# A minibinder for a DUF2283 domain-containing protein

The target is a DUF2283 domain-containing protein from Microcystis.

Target sequence: MKIDYDRAANAAYIRRFEGKVIDSEEVAPGIVYDYDETDRIVGIEILAVKQRTAEQFKNIDFLLEESEKQEIRQWFGKLILNC

Starting binder sequence: SRLFEELERSEEGREAKRRMEEQVGRAIMRAKREGEERAPDVAREDLEKLREEFAKSPFGDIFVRLFDRIAVILEESGSMDEFSERVARYLERQ

Co-folded model of the target and the binder:
Amino acid sequence: MKIDYDRAANAAYIRRFEGKVIDSEEVAPGIVYDYDETDRIVGIEILAVKQRTAEQFKNIDFLLEESEKQEIRQWFGKLILNC
Amino acid sequence: SRLFEELERSEEGREAKRRMEEQVGRAIMRAKREGEERAPDVAREDLEKLREEFAKSPFGDIFVRLFDRIAVILEESGSMDEFSERVARYLERQ
């Protein structure tokens, strides 16, 4: 799993698998799931990153493996601590 | 700047500004996933669609002006990283 963040664009992309995106769904404000042809989540778009708090991020119920959720939360925690 | 001052005077204007910034950021990230050769064309197409969409807003004259300027920045930029930084700086100054 790879997390790309563009500070100037204020957006992040979480890449889970290589694959062609054939459909997308905004499942919460600024949270978009990208799907491939097998209905697998291949990536997640996170918009308005700077405006989010750690509590808001913790409360996002990602449809992901628990280890993936922890990695995302750790990444965001480091981001807001400016580490 | 005076443009964002007008938008920030109402809840409707603040919401519209937030959505515009989100959609511009999304367009940049989508273009970057396509690779540097294709990114300018992908970004241009997405930004044109956003311009048309936001032109229909009650604040359409403001947004059309903003998107016209963002399009110029895109054509002047040599990379998506440069484009992203210049757009962010432009919007901050408004």
């Amino acid at each position: 799993m790879k997390i790309d963040y563009d500070r100037a664009a204020n957006a992040a992309y979480i890449r889970r698998f290589e694959g062609k995106v054939i459909d997308s769904e905004e499942v919460a404000p600024g949270i978009v799931y990208d799907y491939d042809e097998t209905d697998r989540i291949v990536g997640i778009e996170i918009l308005a990153v700077k405006q989010r708090t750690a509590e808001q991020f913790k409360n996002i119920d990602f449809l992901l493996e628990e280890s993936e959720k922890q990695e995302i939360r750790q990444w965001f925690g480091k981001l807001i601590l400016n580490c | 700047s005076r443009l964002f001052e007008e938008l920030e005077r109402s809840e409707e204007g603040r919401e519209a500004k937030r959505r515009m910034e989100e959609q511009v950021g999304r367009a940049i990230m989508r273009a970057k996933r396509e690779g540097e050769e294709r990114a300018p064309d992908v970004a241009r197409e997405d930004l044109e669609k956003l311009r048309e969409e936001f032109a229909k807003s009650p604040f359409g004259d403001i947004f059309v002006r903003l998107f016209d300027r963002i399009a110029v920045i895109l054509e002047e930029s040599g990379s998506m990283d440069e484009f992203s930084e210049r757009v962010a700086r432009y919007l901050e100054r408004q």

None of these binders was made or tested; all structures and effects on binding are predictions.

## Helices 2 and 5 of the binder

Trial 1 made the mutant R19I, E22Y, S84M; predicted target binding was greatly diminished. In binder helix 2, Arg19 had formed a salt bridge with target Glu26, and Glu22 had rested against target Leu47 and Ala48. In helix 5, Ser84 had hydrogen-bonded to target Asp6 and the backbone of Ala9. Isoleucine cannot pair with a charge and methionine lacks serine's hydroxyl, so lost polar interactions are a plausible cause. However, the mutant had no reliable placement on the target, and the mutations could not be judged separately.

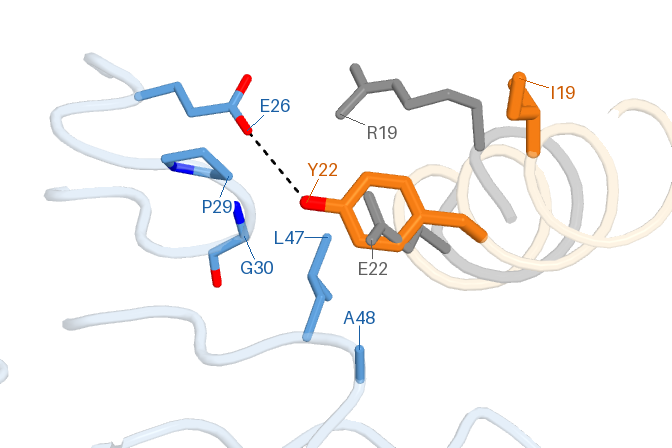
E22Y and R19I near target Glu26, Leu47 and Ala48, with old side chains in gray, new ones in orange and target residues in blue. In every panel, a dashed line is a polar contact in that particular model; the text follows the consensus of the predictions, so the two can differ.

In trial 2, the predicted affinity class for R93A was improved. Neither arginine nor alanine at this helix 5 position kept in contact with the target, although binder Glu85 now packed against target Ala8. Alanine suits helices, so the benefit may have been indirect. R93A was carried forward in the new best design so far.

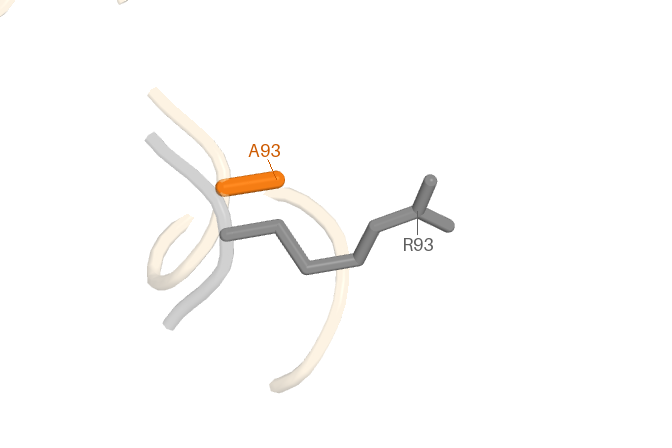
R93A, with no target residue near enough to be drawn.

As far as binding the target goes, the M20F and Q23M of trial 3 were predicted to be strongly detrimental. In binder helix 2, position 20 had no lasting target contact before or after, and position 23 lost only a glancing touch on target Leu47. Yet the binder shifted: its Arg26 exchanged a salt bridge with target Glu45 for one with Glu26, and its Glu22 left target Leu47. The mutations may have altered the binder's own packing. They were not kept.

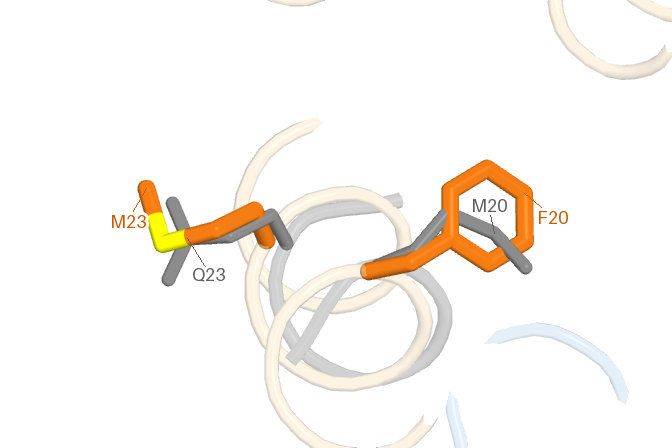
Q23M and M20F, with the old binder laid onto the new pose and no target residue near enough to be drawn.

Trial 4 made the mutant K56R, S84F; modelled target binding was sharply diminished. Binder position 56, in helix 3, stayed away from the target. Binder Phe84 merely grazed target Ala8, in place of the serine's hydrogen bonds to target Asp6 and Ala9, and binder Arg26 lost its salt bridge with target Glu45. An aromatic ring probably suits this tight, polar spot poorly, though S84F was not tested alone.

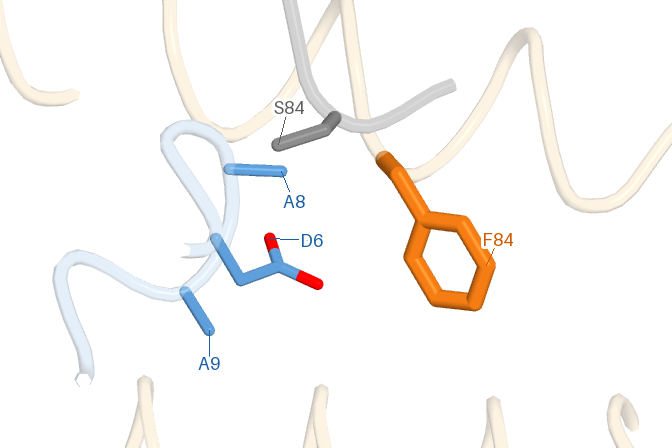
S84F beside target Asp6, Ala8 and Ala9.

In trial 5, the computed affinity class for R33N with E85N was compromised. Binder Arg33, in helix 2, had packed on target Tyr13 while lying near the like charge of target Arg15; asparagine kept the packing and removed that charge. Binder Glu85 had formed a salt bridge with target Arg7 and packed on Ala8, whereas Asn85 only brushed Ala8. Binder Glu22 also left target Leu47. These losses may have outweighed any relief from repulsion.

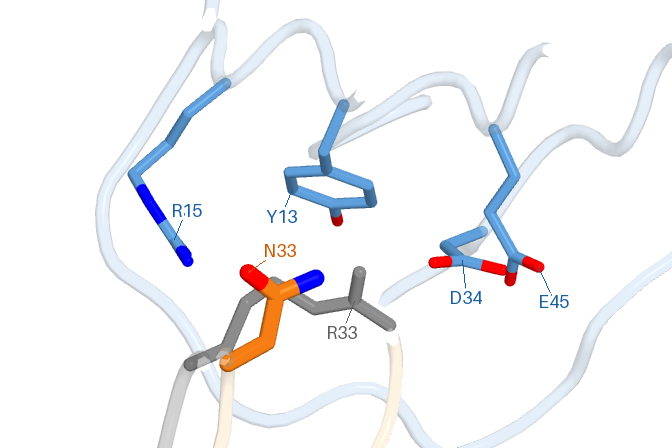
R33N among target Tyr13, Arg15, Asp34 and Glu45.

## Helix 2, from target Ala9 to Leu47

For binding the target, Q23V and I28D in trial 6 were expected to be highly detrimental. Binder Gln23 had only skimmed target Leu47, while binder Ile28 had packed on Ala9 in a target loop. No dependable bound structure emerged. Aspartate would put a negative charge at a nonpolar contact near target Asp6, and both new residues favor helices less than the old ones, so either could have contributed.

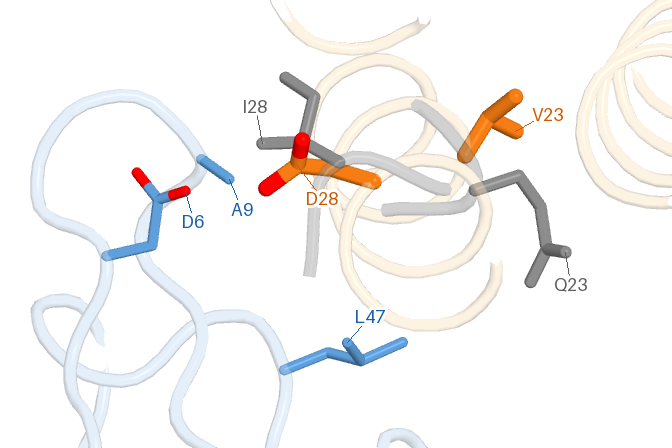
I28D and Q23V with target Asp6, Ala9 and Leu47.

Trial 7 made the mutant E22R, R26M, I28K; predicted target binding was severely diminished. Binder Glu22 had packed on target Leu47 and Ala48, close to the like-charged Glu26, so arginine might have seemed a good match there. But binder Arg26 had both packed on target Glu45 and Leu47 and formed a salt bridge with Glu45, and methionine can supply only packing. Lysine also brought a charge to binder Ile28's nonpolar contact with target Ala9. The model could not place this mutant with confidence, leaving each mutation's share unknown.

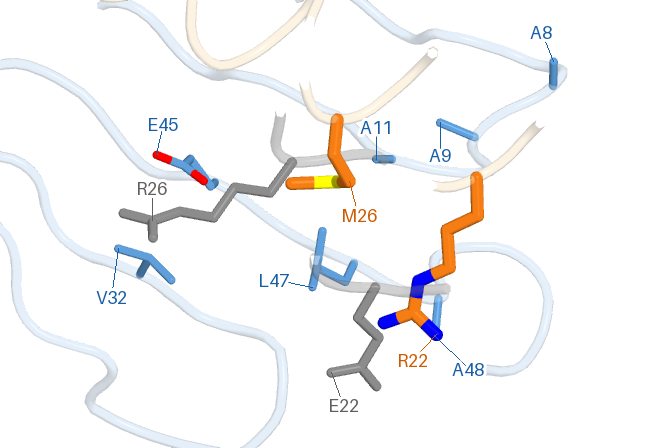
R26M and E22R near target Val32, Glu45, Leu47 and Ala48.

## The periphery of the interface

In trial 8, the predicted affinity class for E11P was essentially unaltered. Binder position 11 had no persistent target contact as either residue, though binder Glu22 lost its packing on target Leu47. Proline disrupts the middle of a helix but is often accepted at its start, and this position lies at the start of helix 2. The best design so far remained that of trial 2.

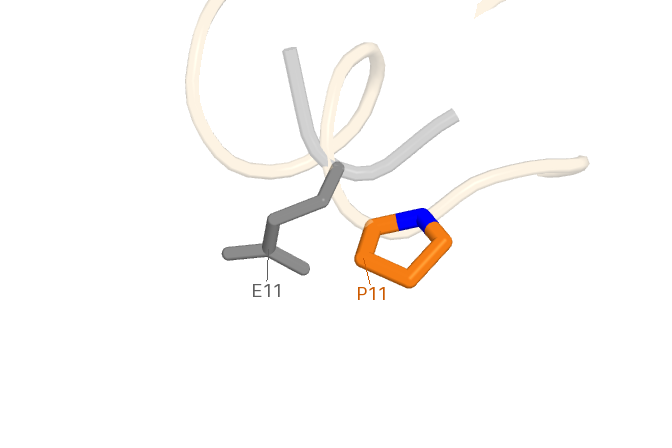
E11P, with no target residue close enough to be shown.

As far as binding the target goes, trial 9's combination of E11P, Q23M and E45R was predicted to be beneficial. Binder positions 11 and 45, the latter in helix 3, stayed clear of the target, and Met23 touched target Leu47 as lightly as glutamine had. The contacts therefore do not explain the gain. Because Q23M was tolerated here, M20F became the likelier cause of the loss in trial 3, although the accompanying mutations differed. All three mutations were carried forward.

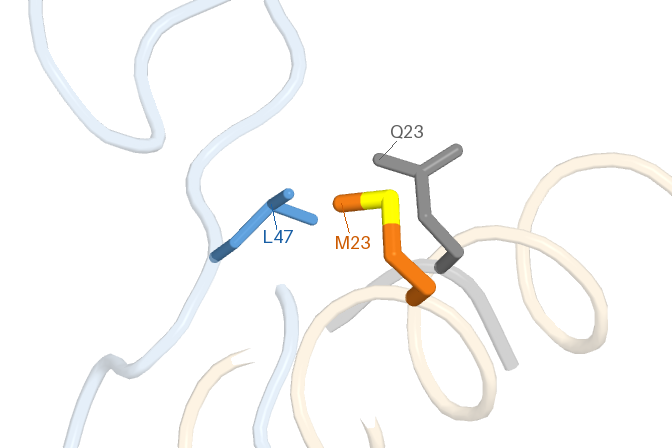
Q23M beside target Leu47.

## Helix 2 against the target's strands

Trial 10 made the mutant E8D, M29V; predicted target binding was enhanced. Binder position 8, in helix 1, had no regular target contact either way. Binder Met29 had packed on target Asp6, Ala11 and Ala12, while the shorter valine sat on Ala11 and Tyr13. Binder Arg33 gained packing on target Val21 and a backbone hydrogen bond with Arg15, while binder Arg19 lost its salt bridge with target Glu26 and binder Glu22 left target Ala48. A compact nonpolar side chain may have let the helix settle better on the strands, though M29V was not isolated. Both mutations entered the best design so far.

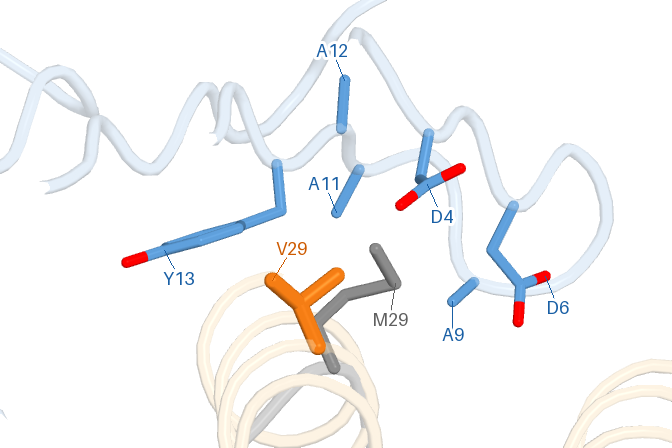
M29V with target Asp6, Ala11, Ala12 and Tyr13.

In trial 11, the modelled affinity class for R26Q, V29F and R33M was badly compromised. Binder Arg26 had packed on target Val32, Glu45 and Leu47 and paired with the charge of Glu45. Binder Arg33 had by now formed salt bridges with target Asp34 and Glu45. The mutations neutralized both arginines and put a large ring where binder Val29 had met target Ala11 and Tyr13. No trustworthy pose resulted, perhaps through lost charge pairing, crowding or both.

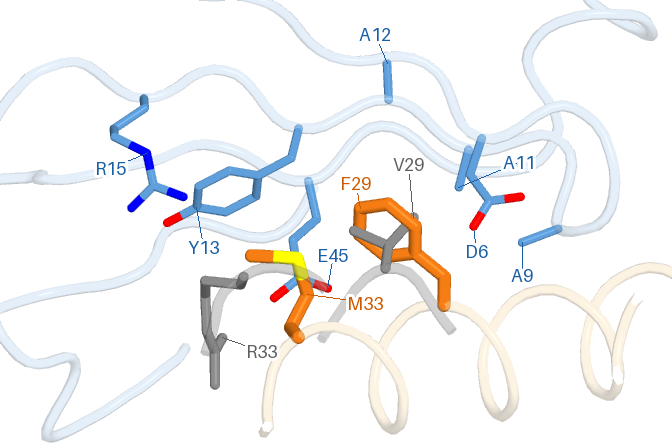
V29F and R33M near target Ala11, Tyr13, Arg15 and Glu45.

For binding the target, E22L, V29N and R33Q in trial 12 were computed to be very detrimental. Binder Leu22 kept the packing on target Leu47 without glutamate's like charge near target Glu26. Binder Asn29 stayed on target Ala11 and hydrogen-bonded to the backbone of Ala12, but lost Tyr13. Binder Gln33 packed on target Tyr13 and hydrogen-bonded to Arg15, but lacked arginine's contacts with Val21, Asp34 and Glu45. The new hydrogen bond to the strand apparently could not make up for the lost packing and salt bridges.

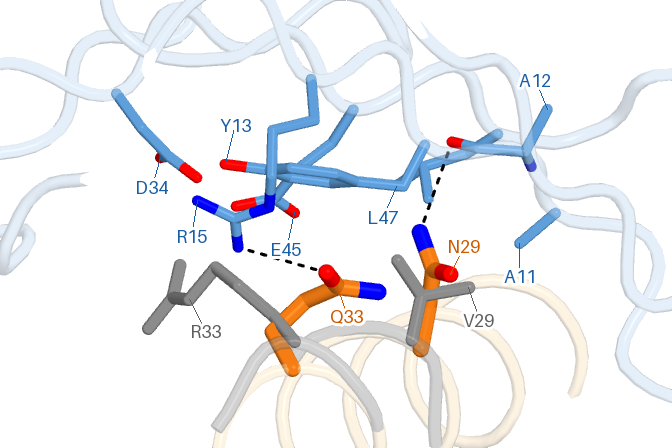
R33Q and V29N among target Ala11, Ala12, Tyr13, Arg15, Asp34 and Glu45.

Trial 13 made the mutant R26D, I28M, K32G; expected target binding was greatly diminished, and the pose became uncertain. Aspartate reversed the charge of binder Arg26, which had paired with target Glu45. Glycine removed binder Lys32, the salt-bridge partner of target Asp6, and may have loosened the helix. Methionine was a milder replacement for binder Ile28 against target Ala9. The charge changes seem the likelier causes on such an acidic surface.

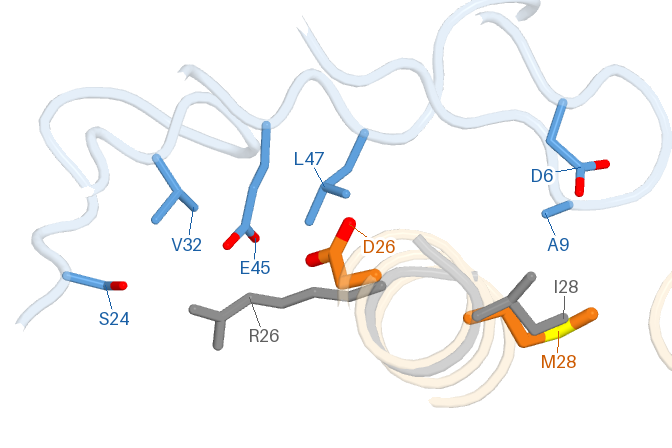
R26D and I28M, with the variant laid onto the earlier design's pose, near target Ala9, Val32, Glu45 and Leu47.

In trial 14, the predicted affinity class for I28L, V29T and E85D was heavily compromised. Binder Ile28 had packed on target Ala9, binder Val29 on target Ala11 and Tyr13, and binder Glu85 had just reached target Ala8. Each replacement was conservative, yet no convincing complex was obtained. Threonine has valine's shape with a hydroxyl in place of a methyl, which may be costly in a nonpolar contact, but the cause remained unresolved.

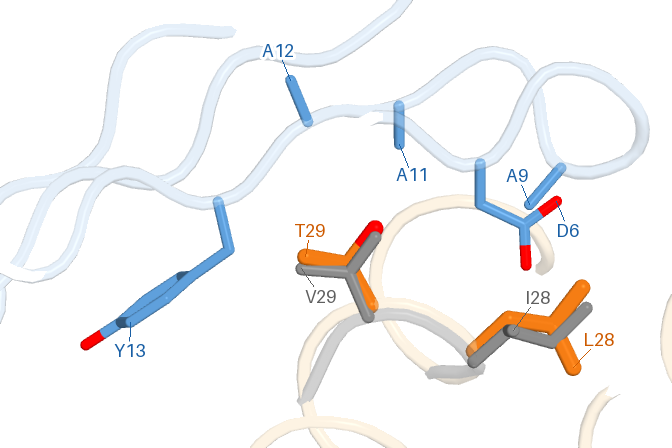
V29T and I28L, with the variant laid onto the earlier design's pose, near target Ala9, Ala11 and Tyr13.

As far as binding the target goes, R33H in trial 15 was predicted to be strongly detrimental. Binder His33 packed on target Tyr13 and Arg15 and hydrogen-bonded to Arg15, but lost arginine's packing on Val21 and its salt bridges with Asp34 and Glu45. Binder Val29 also left target Tyr13, while binder Arg19 regained target Glu26. This single mutation showed that the prediction depended on Arg33, probably because histidine is shorter and mostly uncharged.

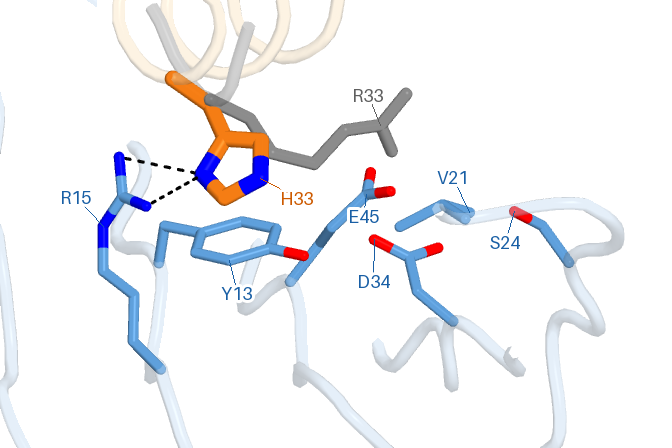
R33H among target Tyr13, Arg15, Val21, Asp34 and Glu45.

## Around the target's Ala8–Ala9 loop

Trial 16 made the mutant V29L, S84F; computed target binding was steeply diminished. Binder Leu29 packed on target Ala9 instead of Ala11 and Tyr13, and binder Phe84 again traded serine's hydrogen bonds for a faint touch on target Ala8. The binder moved, with its Arg26 switching from target Glu45 to Glu26 and its Arg33 losing target Tyr13 and Arg15. Added bulk may have displaced it, but since S84F also featured in trial 4's loss, leucine's own effect was unclear.

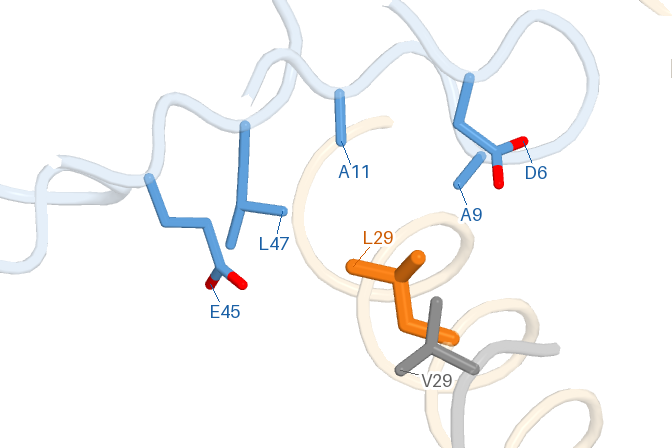
V29L, with the old binder laid onto the new pose, near target Ala9 and Ala11.

In trial 17, the predicted affinity class for G25Y was severely compromised. Binder Gly25, in helix 2, had lain lightly against target Ala9 and Ala11. Tyrosine packed on Ala9, but binder Ile28 and Ser84 lost their contacts with that residue. Binder Arg26 again switched from target Glu45 to Glu26, while binder Val29 and Arg30 engaged Glu45. Glycine's lack of a side chain probably allowed a close approach that the ring obstructed.

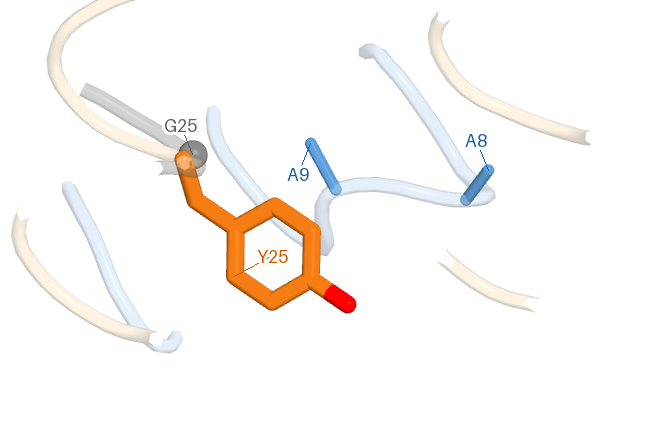
G25Y beside target Ala8 and Ala9.

## The interface as a whole

The best design overall came from trial 10 and carried E8D, E11P, Q23M, M29V, E45R and R93A. It had a confidently modelled interface and was predicted to bind far better than the starting design.

Final binder sequence: SRLFEELDRSPEGREAKRRMEEMVGRAIVRAKREGEERAPDVARRDLEKLREEFAKSPFGDIFVRLFDRIAVILEESGSMDEFSERVARYLEAQ

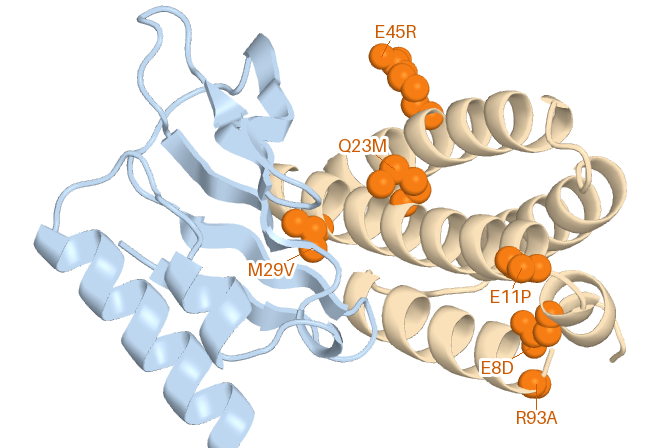
The final complex, with the target in pale blue, the binder in pale orange and side chains that differ from the start as orange spheres.

The predictions favor a helix lying close against the target's strands and offering long, positive side chains to its acidic residues. Binder Arg33 reaches target Asp34 and Glu45 while packing on Tyr13 and Val21. Binder Arg26 pairs with target Glu45 and lies on Val32 and Leu47, and binder Lys32 pairs with target Asp6.

Among these charges, the predictions favor a close fit: glycine at binder position 25, nonpolar Ile28 on target Ala9, and compact Val29 on target Ala11 and Tyr13. From helix 5, the small hydroxyl side chain of Ser84 suits target Asp6 and the Ala9 backbone, with binder Ala88 resting on target Ala8.

The changes to avoid are added bulk at binder positions 25 and 84, polar or charged replacements at 28 and 29, and loss of positive charge at 26, 32 and 33. The evidence is firmest for Gly25 and Arg33, which were each mutated alone; the rest is inferred from contacts and combined mutations.